# Reading an Interface: Edits to a Minibinder Against a Copper Efflux Regulator

The target is the MerR family copper efflux transcriptional regulator from Undibacterium.

Target sequence: MRISELEQLSGLSRDTIRYYERIGLLASPPRSDNGYRSYEAHTVDILKFIKMAQQIGFSLDQMREALPHLSQPPERCEELLTAMLEKRQEIIQRIADEKARLALLDKLMQKFLGEQSQTAYMDEKKCQLQQNADQDVSALCKLMHASKLC

Starting binder sequence: GLEEEARAAFRRARELRREAPELYRRLERAGVDPSTRLVALAVAYFHRLMWYIYGRRLEEEARRRRAQ

A model of the two together, with the target as the first chain:
């Protein structure tokens, strides 16, 4: 197939596909009689693998190291299994870290909104403002404007 | 040679494709949790793809040697 069909089937740009060729992730295809590259059907599967591995968070260097060499038949899958389990655990740890970070941010925002709600409530008694201390975008815009931060 | 080894690589890839559903059932009977079973299936799929890549690299090398 020509590169335009490969782009369509893989969902990757021709610049990306050619980059993978240059760095050795993708075997160089034979050229046709007219001198353009002729890609094989399994190349779509290889590109989808590379795309998915990058989305999961494997680096291009990690993928190059995992690809089989001419002298090393891929007889065992233990290294793939180890890499997948390590990546899975790495992602689990990042989720836990981000959850903890979110909890810290929420505590900070609740302290700030609690302080502003008490101040706004006292001022509201004087100004007859609404009772709602809602955290939506409209309420935040009011607070930012009143504070001259907008 | 290289062409015969490439054909053997493609055969192994087809065998791995056929074995994957039975792998999942074997892991389930062994009490392996569902998440770990899915990782094993993913590895089996990628292992099959590695055999395809290896076979294609052997064919490319065979073409290079014929052109010399």
């Amino acid at each position: 197939m020509r590169i335009s069909e490969l782009e369509q089937l893989s969902g990757l740009s021709r610049d990306t596909i050619r980059y993978y060729e240059r760095i050795g992730l993708l075997a160089s295809p034979p050229r046709s009689d007219n001198g353009y590259r002729s890609y094989e059907a399994h190349t779509v599967d290889i590109l989808k693998f590379i795309k998915m591995a990058q989305q999961i968070g494997f680096s291009l260097d990690q993928m190059r190291e995992a690809l089989p060499h001419l002298s090393q038949p891929p007889e065992r899958c233990e290294e793939l299994l180890t890499a997948m389990l390590e990546k899975r655990q790495e992602i689990i740890q990042r989720i836990a870290d981000e959850k903890a970070r979110l909890a810290l941010l929420d505590k900070l925002m609740q302290k700030f909104l609690g302080e502003q709600s008490q101040t706004a409530y006292m001022d509201e008694k004087k100004c007859q403002l609404q009772q709602n201390a809602d955290q939506d975008v409209s309420a935040l815009c009011k607070l930012m404007h009143a504070s001259k931060l907008c | 040679g290289l062409e015969e080894e490439a054909r053997a690589a493609f055969r192994r890839a087809r065998e791995l494709r056929r074995e994957a559903p039975e792998l999942y059932r074997r892991l389930e009977r062994a009490g392996v949790d569902p998440s770990t079973r899915l990782v094993a299936l993913a590895v089996a799929y990628f292992h099959r793809l590695m055999w395809y890549i290896y076979g294609r690299r052997l064919e490319e090398e065979a073409r290079r040697r014929r052109a010399q």

Structures and outcomes alike are computed, not measured: every effect reported below rests on how a structure prediction model rates the interface.

## V43N with L49T

The starting design is the first incumbent. On its second helix, V43 packs against the target's C77, L80, L81 and M84, while the binder's L49 rests on the target's F49. Both edits put a polar side chain in place of a nonpolar one. Does V43N with L49T weaken binding?

Prediction: Yes, by a large margin, so the starting design remains the incumbent. The model no longer places the variant with confidence, and no new contacts can be read. A likely reason is that polar groups suit these greasy surroundings poorly, though the pair doesn't show which edit matters more.

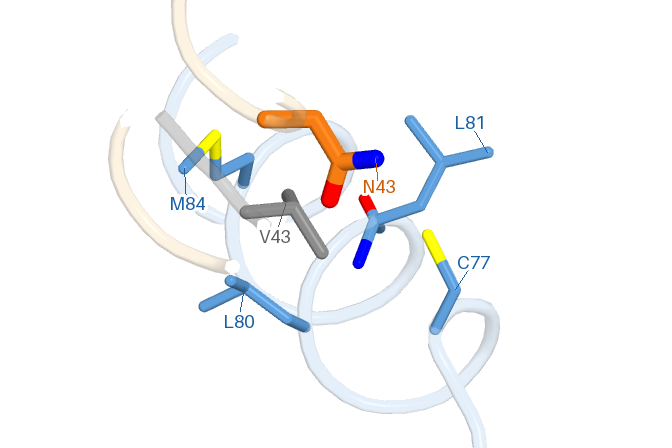
Close-up of V43N, with the old side chain in gray, the new one in orange and the target's C77, L80, L81 and M84 in blue. In every panel, a dashed line is a polar contact in that particular model; the discussion ignores those that don't recur across predictions.

## V43A

The same helix 2 position is edited alone, still from the starting design, where V43 touches the target's C77, L80, L81 and M84. State whether V43A is favourable or unfavourable for binding.

Prediction: Favourable, and the variant becomes the incumbent. A43 keeps L80 and L81 but gives up C77 and M84. Elsewhere, binder R12 gains a hydrogen bond to the backbone of E75, H47 reaches L80 and M50 reaches H69, while W51 and Y54 lose P74. Perhaps a smaller side chain that is still nonpolar lets the neighbouring residues settle better.

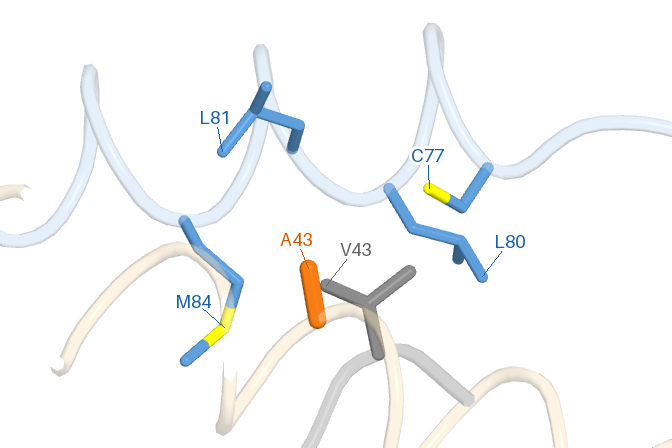
Close-up of V43A with the target's C77, L80, L81 and M84.

## V32I with L49M and E60D

V32 lies in a binder loop and has no steady target contact. On helix 2, L49 packs on the target's F49. Farther along, E60 packs on E40, A41 and H42 and hydrogen-bonds to H42 and to the backbone of A41 and H42, despite sitting near the like charge of E40. Indicate whether the three edits together raise, lower or preserve binding to the target.

Prediction: They raise it, and the variant is the new incumbent. M49 adds M52 to its contact with F49, D60 keeps every contact E60 had, and binder R56 now packs on H42. I32 still touches nothing steadily. The longer, flexible methionine may help by covering more nonpolar surface, but the three edits can't be separated.

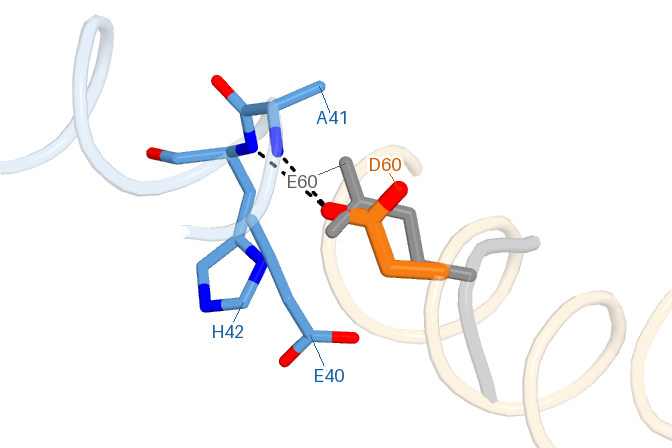
Close-up of E60D with the target's E40, A41 and H42.

## A43S with F46Q and H47Q

These three residues share one face of helix 2. In the incumbent, A43 packs on L80 and L81. F46 is buried among F49, M52, A53, I56 and M84 of the target. H47 packs on P74, R76, C77 and L80 and hydrogen-bonds to the backbone of P74. What's the binding outcome of making all three polar edits?

Prediction: A large reduction, so the incumbent stays. S43 holds only L81, Q46 touches L80 and M84 but loses the rest of its pocket, and Q47 keeps only C77. W51 and Y54 pick up P74, which doesn't make up for the losses. Replacing an aromatic ring with a polar chain in a nonpolar pocket is a plausible cause, but the blame is shared among three edits.

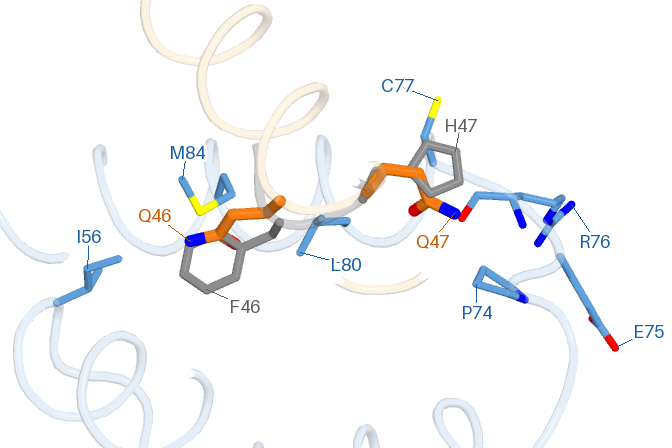
Close-up of F46Q and H47Q with the target's I56, P74, E75, R76, C77, L80 and M84.

## Y54L with R56K

Toward the later part of helix 2, Y54 packs on the target's S71 and P73, and R56 packs on H42 while forming a salt bridge with D45. Does Y54L with R56K weaken binding?

Prediction: No, binding looks about the same, and the incumbent is kept. L54 still packs on S71 and P73. K56 still packs on H42, though its salt bridge with D45 is no longer seen. Both edits preserve the broad character of the side chain, nonpolar contact at one position and positive charge at the other, which may be why little changes.

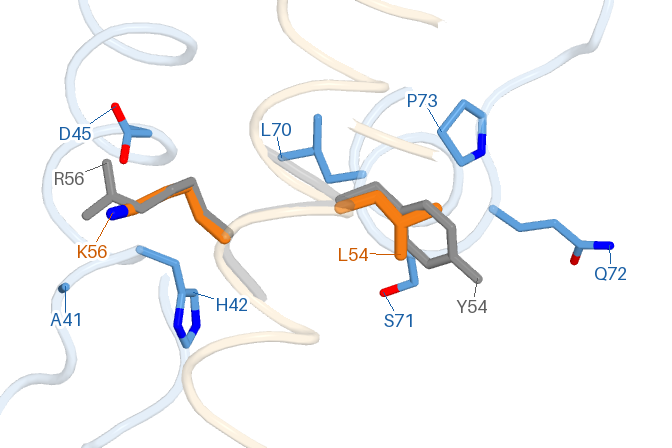
Close-up of Y54L and R56K with the target's A41, H42, D45, L70, S71, Q72 and P73.

## V39A with R63E

V39, early in helix 2, packs on M84, L85 and R88 of the target. R63, near the far end of that helix, has no steady target contact. State whether V39A with R63E is favourable or unfavourable for binding.

Prediction: Favourable, and the variant takes over as the incumbent. A39 keeps M84 and L85 and releases R88, while the binder's A42 gains M84. E63 remains without a steady contact. The smaller residue may allow a closer fit here, but the contacts don't settle how much R63E contributes.

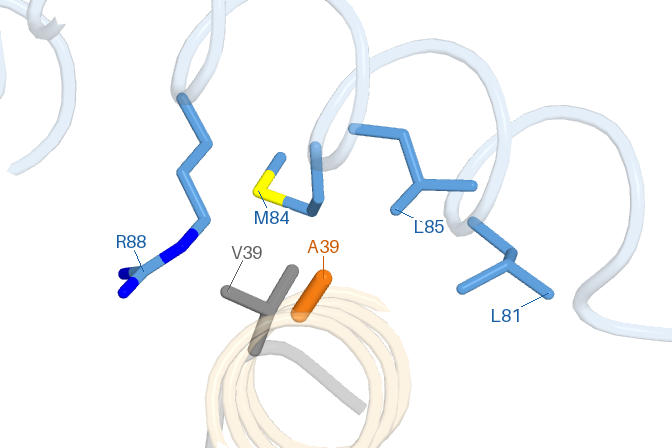
Close-up of V39A with the target's L81, M84, L85 and R88.

## M50D with D60E

M50, mid-helix 2, packs on F49, H69, L70, P73 and L80 of the target. D60 packs on E40, A41 and H42 and hydrogen-bonds to H42 and to the backbone of A41 and H42. Indicate whether M50D with D60E raises, lowers or preserves binding to the target.

Prediction: It lowers it greatly, and the incumbent is unchanged. The variant has no reliable placement, so its contacts are unknown. A negative charge set among mostly nonpolar neighbours is the likelier problem, since the edit at 60 keeps the charge and changes only the length.

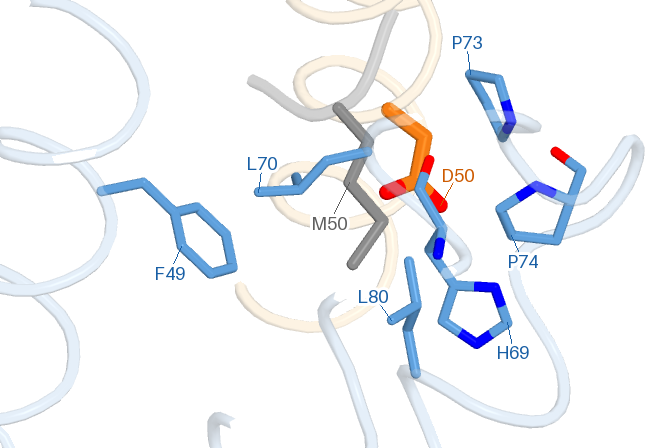
Close-up of M50D, the variant laid onto the earlier design's pose, with the target's F49, H69, L70, P73, P74 and L80.

## H47E with D60E

H47 packs on P74, R76, C77 and L80 and hydrogen-bonds to the backbone of P74. D60, farther down helix 2, holds E40, A41 and H42 as before. What's the binding outcome of H47E with D60E?

Prediction: A large reduction, and the incumbent stays. E47 makes only light contact with P74, C77 and L80, and the hydrogen bond is gone. E60 keeps its hydrogen bonds and its packing on A41 and H42 but no longer packs on E40. Y54 gains Q72. Losing the aromatic ring at 47 is a reasonable suspect, because contacts change less at 60.

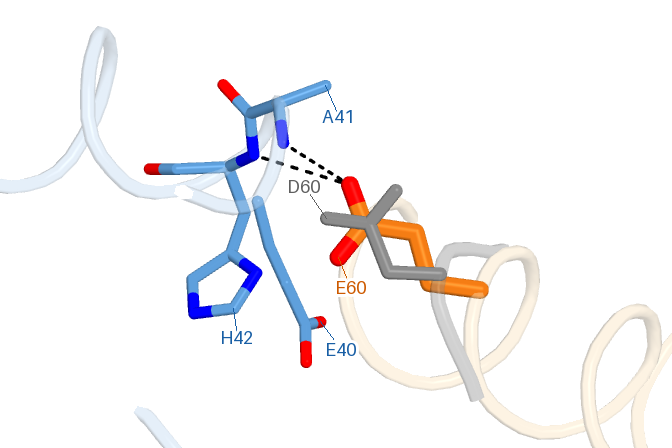
Close-up of D60E with the target's E40, A41 and H42.

## A43V with Y45M

A43 packs on L80 and L81 of the target. Y45, also on helix 2, only grazes M52. The first edit restores the starting design's valine. Does A43V with Y45M weaken binding?

Prediction: Yes, strongly, so the incumbent stands. The variant can't be placed with confidence. Valine's extra bulk may no longer fit now that the surroundings have changed, but the loss of the aromatic ring at 45 could equally contribute.

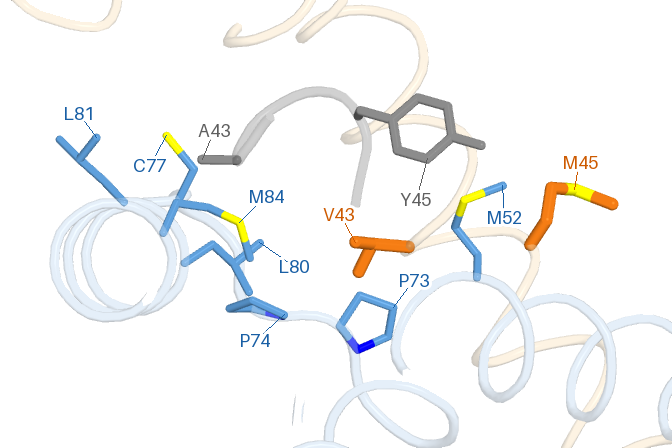
Close-up of A43V and Y45M, the variant laid onto the earlier design's pose, with the target's M52, P73, P74, C77, L80, L81 and M84.

## Y52A with Y54M and R57Q

All three positions are on helix 2. Y52 lightly touches the target's D45, Y54 packs on S71 and P73, and R57 packs on H42 and hydrogen-bonds to S71. State whether the three edits together are favourable or unfavourable for binding.

Prediction: Unfavourable, by a wide margin, and the incumbent is retained. No trustworthy arrangement emerges. The set removes two aromatic rings and one positive charge, which may be too much at once. No single edit can be blamed.

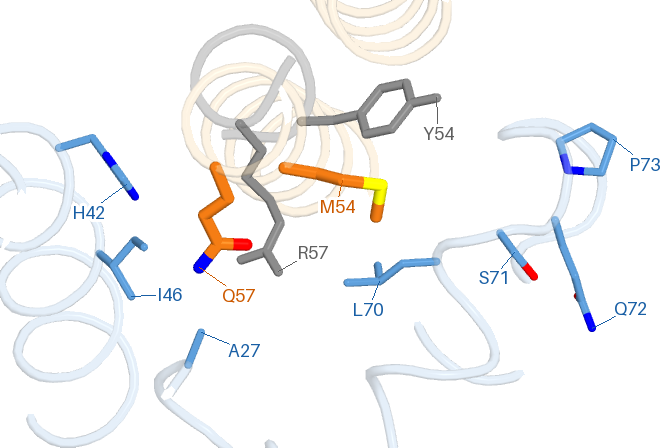
Close-up of R57Q and Y54M with the target's A27, H42, I46, L70, S71, Q72 and P73.

## A40G with I53L

A40 lightly touches the target's L81. I53, farther along helix 2, packs on D45, I46, F49 and L70. Indicate whether A40G with I53L raises, lowers or preserves binding to the target.

Prediction: It lowers it sharply, and the incumbent holds. The model finds no confident placement. Both edits keep the side chains nonpolar or nearly absent, and the earlier contacts don't explain so large a drop.

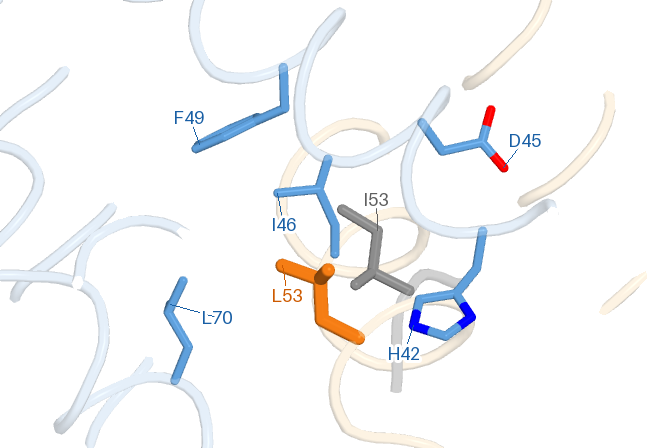
Close-up of I53L with the target's H42, D45, I46, F49 and L70.

## Y45V with H47W and R57N

On helix 2, Y45 grazes M52. H47 packs on P74, R76, C77 and L80 and hydrogen-bonds to the backbone of P74. R57 packs on H42 and hydrogen-bonds to S71. What's the binding outcome of the three edits?

Prediction: A large reduction, leaving the incumbent in place. The variant's position is too uncertain to read contacts. Tryptophan is aromatic like histidine but much bulkier, so crowding at 47 is possible, though the other two edits may share the cost.

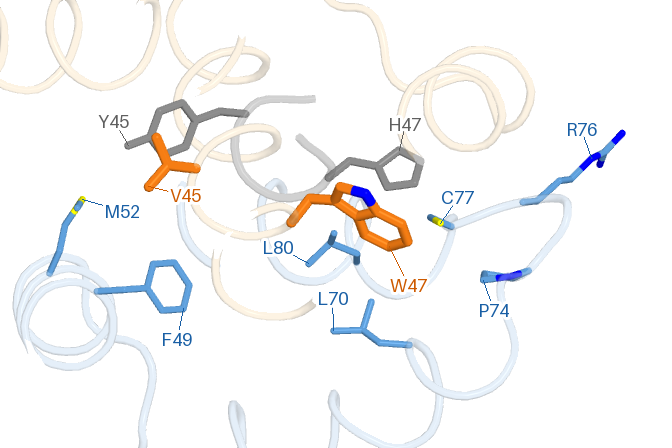
Close-up of H47W and Y45V with the target's F49, M52, L70, P74, R76, C77 and L80.

## L38M with A39M and R56S

L38, near the start of helix 2, brushes R88 of the target. Beside it, A39 packs on M84 and L85. Farther along, R56 packs on H42 and forms a salt bridge with D45. Does this set of edits weaken binding?

Prediction: Yes, heavily, so the incumbent stays. The model has no confident pose to offer. The set adds bulk at 39 and removes a positive charge at 56, and either could plausibly hurt.

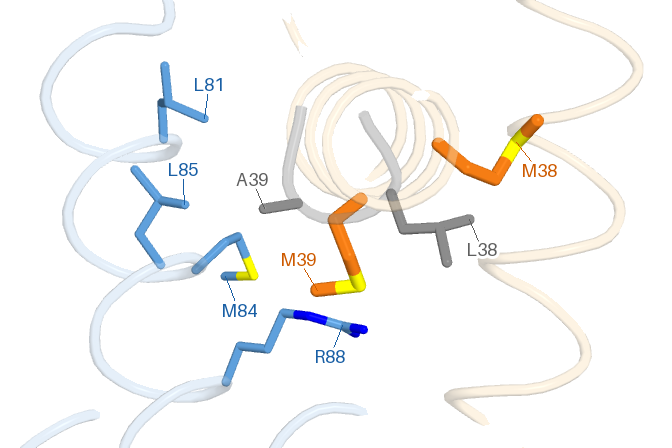
Close-up of A39M and L38M, the variant laid onto the earlier design's pose, with the target's L81, M84, L85 and R88.

## W51M

W51, in the middle of helix 2, packs on the target's P73. It is the only residue edited. State whether W51M is favourable or unfavourable for binding.

Prediction: Unfavourable, plainly though not drastically, and the incumbent is kept. The whole pose shifts. M51 packs on L70 and S71 instead of P73, Y45 gains F49 and M52, and F46 swaps I56 for A53. A39 loses M84, and H47 loses its hydrogen bond to the backbone of P74. Methionine is nonpolar but lacks the broad aromatic surface, which may be what P73 favours.

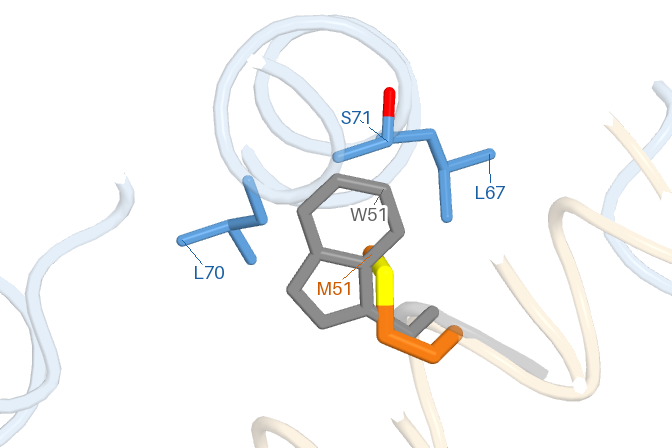
Close-up of W51M, the old binder laid onto the new pose, with the target's L67, L70 and S71.

## R57I

R57, on helix 2, packs on H42 and hydrogen-bonds to S71 of the target. This edit also stands alone. Indicate whether R57I raises, lowers or preserves binding to the target.

Prediction: It roughly preserves it, and without a gain the incumbent remains. I57 still packs on H42 but has no hydrogen bond to S71, and binder I53 loses I46. Nonpolar contact with H42 may offset the lost polar contact.

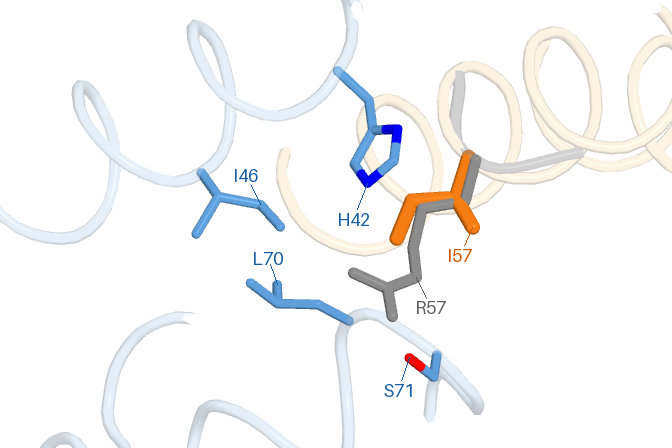
Close-up of R57I with the target's H42, I46, L70 and S71.

## A39W with R56Y

A39 packs on M84 and L85 of the target, and R56 packs on H42 with a salt bridge to D45. Both are on helix 2. What's the binding outcome of A39W with R56Y?

Prediction: A large reduction, and the incumbent is not replaced. No confident placement is found. Tryptophan is far larger than alanine, so crowding at 39 is a fair inference, but the lost charge at 56 may matter too.

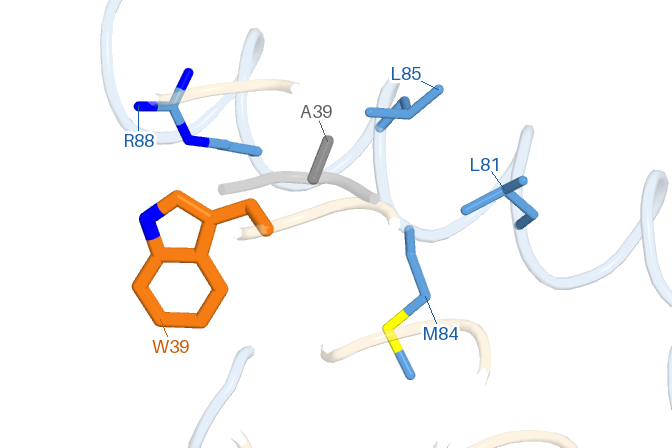
Close-up of A39W with the target's L81, M84, L85 and R88.

## The best design

The overall best is the variant that introduced V39A with R63E. It also carries V43A, V32I, L49M and E60D, and it is predicted to bind far better than the starting design.

Final binder sequence: GLEEEARAAFRRARELRREAPELYRRLERAGIDPSTRLAALAAAYFHRMMWYIYGRRLEDEAERRRAQ

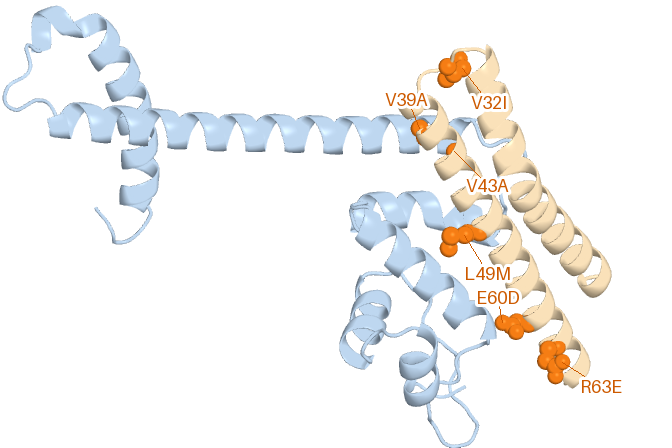
The whole final complex, with the target in pale blue, the binder in pale orange and the side chains that differ from the start as orange spheres.

## What this target wants from a binder

The predictions favour a helix that lays a mostly nonpolar face along the target. Positions 39 and 43 meet M84, L85, L80 and L81, and both appear to want something small and nonpolar. Alanine at 43 improves the prediction on its own, while the variants with asparagine, serine or a returned valine all fare far worse, each with other edits present. At 39, alanine appears in a gain, and methionine and tryptophan appear only in large losses.

Next come the larger side chains. F46 fills a nonpolar pocket around F49, M52, I56 and M84, and M50 spans F49, H69, L70, P73 and L80. Polar or charged replacements there belong to variants that do much worse. H47 seems valuable for its packing and its hydrogen bond to the backbone of P74: glutamine, glutamate and tryptophan all occur in failing sets, though never alone. W51 has the clearest single test, which favours keeping the aromatic ring near P73.

The far end of the helix is more forgiving in places. Position 57 tolerates isoleucine, and leucine at 54 with lysine at 56 costs little. Keeping a positive charge at 56, near D45, looks prudent, since serine and tyrosine there appear only in poor variants. At 60, an acid can hydrogen-bond around A41 and H42 despite nearby E40, but whether aspartate truly beats glutamate remains unresolved.

What to avoid, then, is polarity or charge in the nonpolar centre, and bulk where the helix runs close to L80, L81, M84 and L85.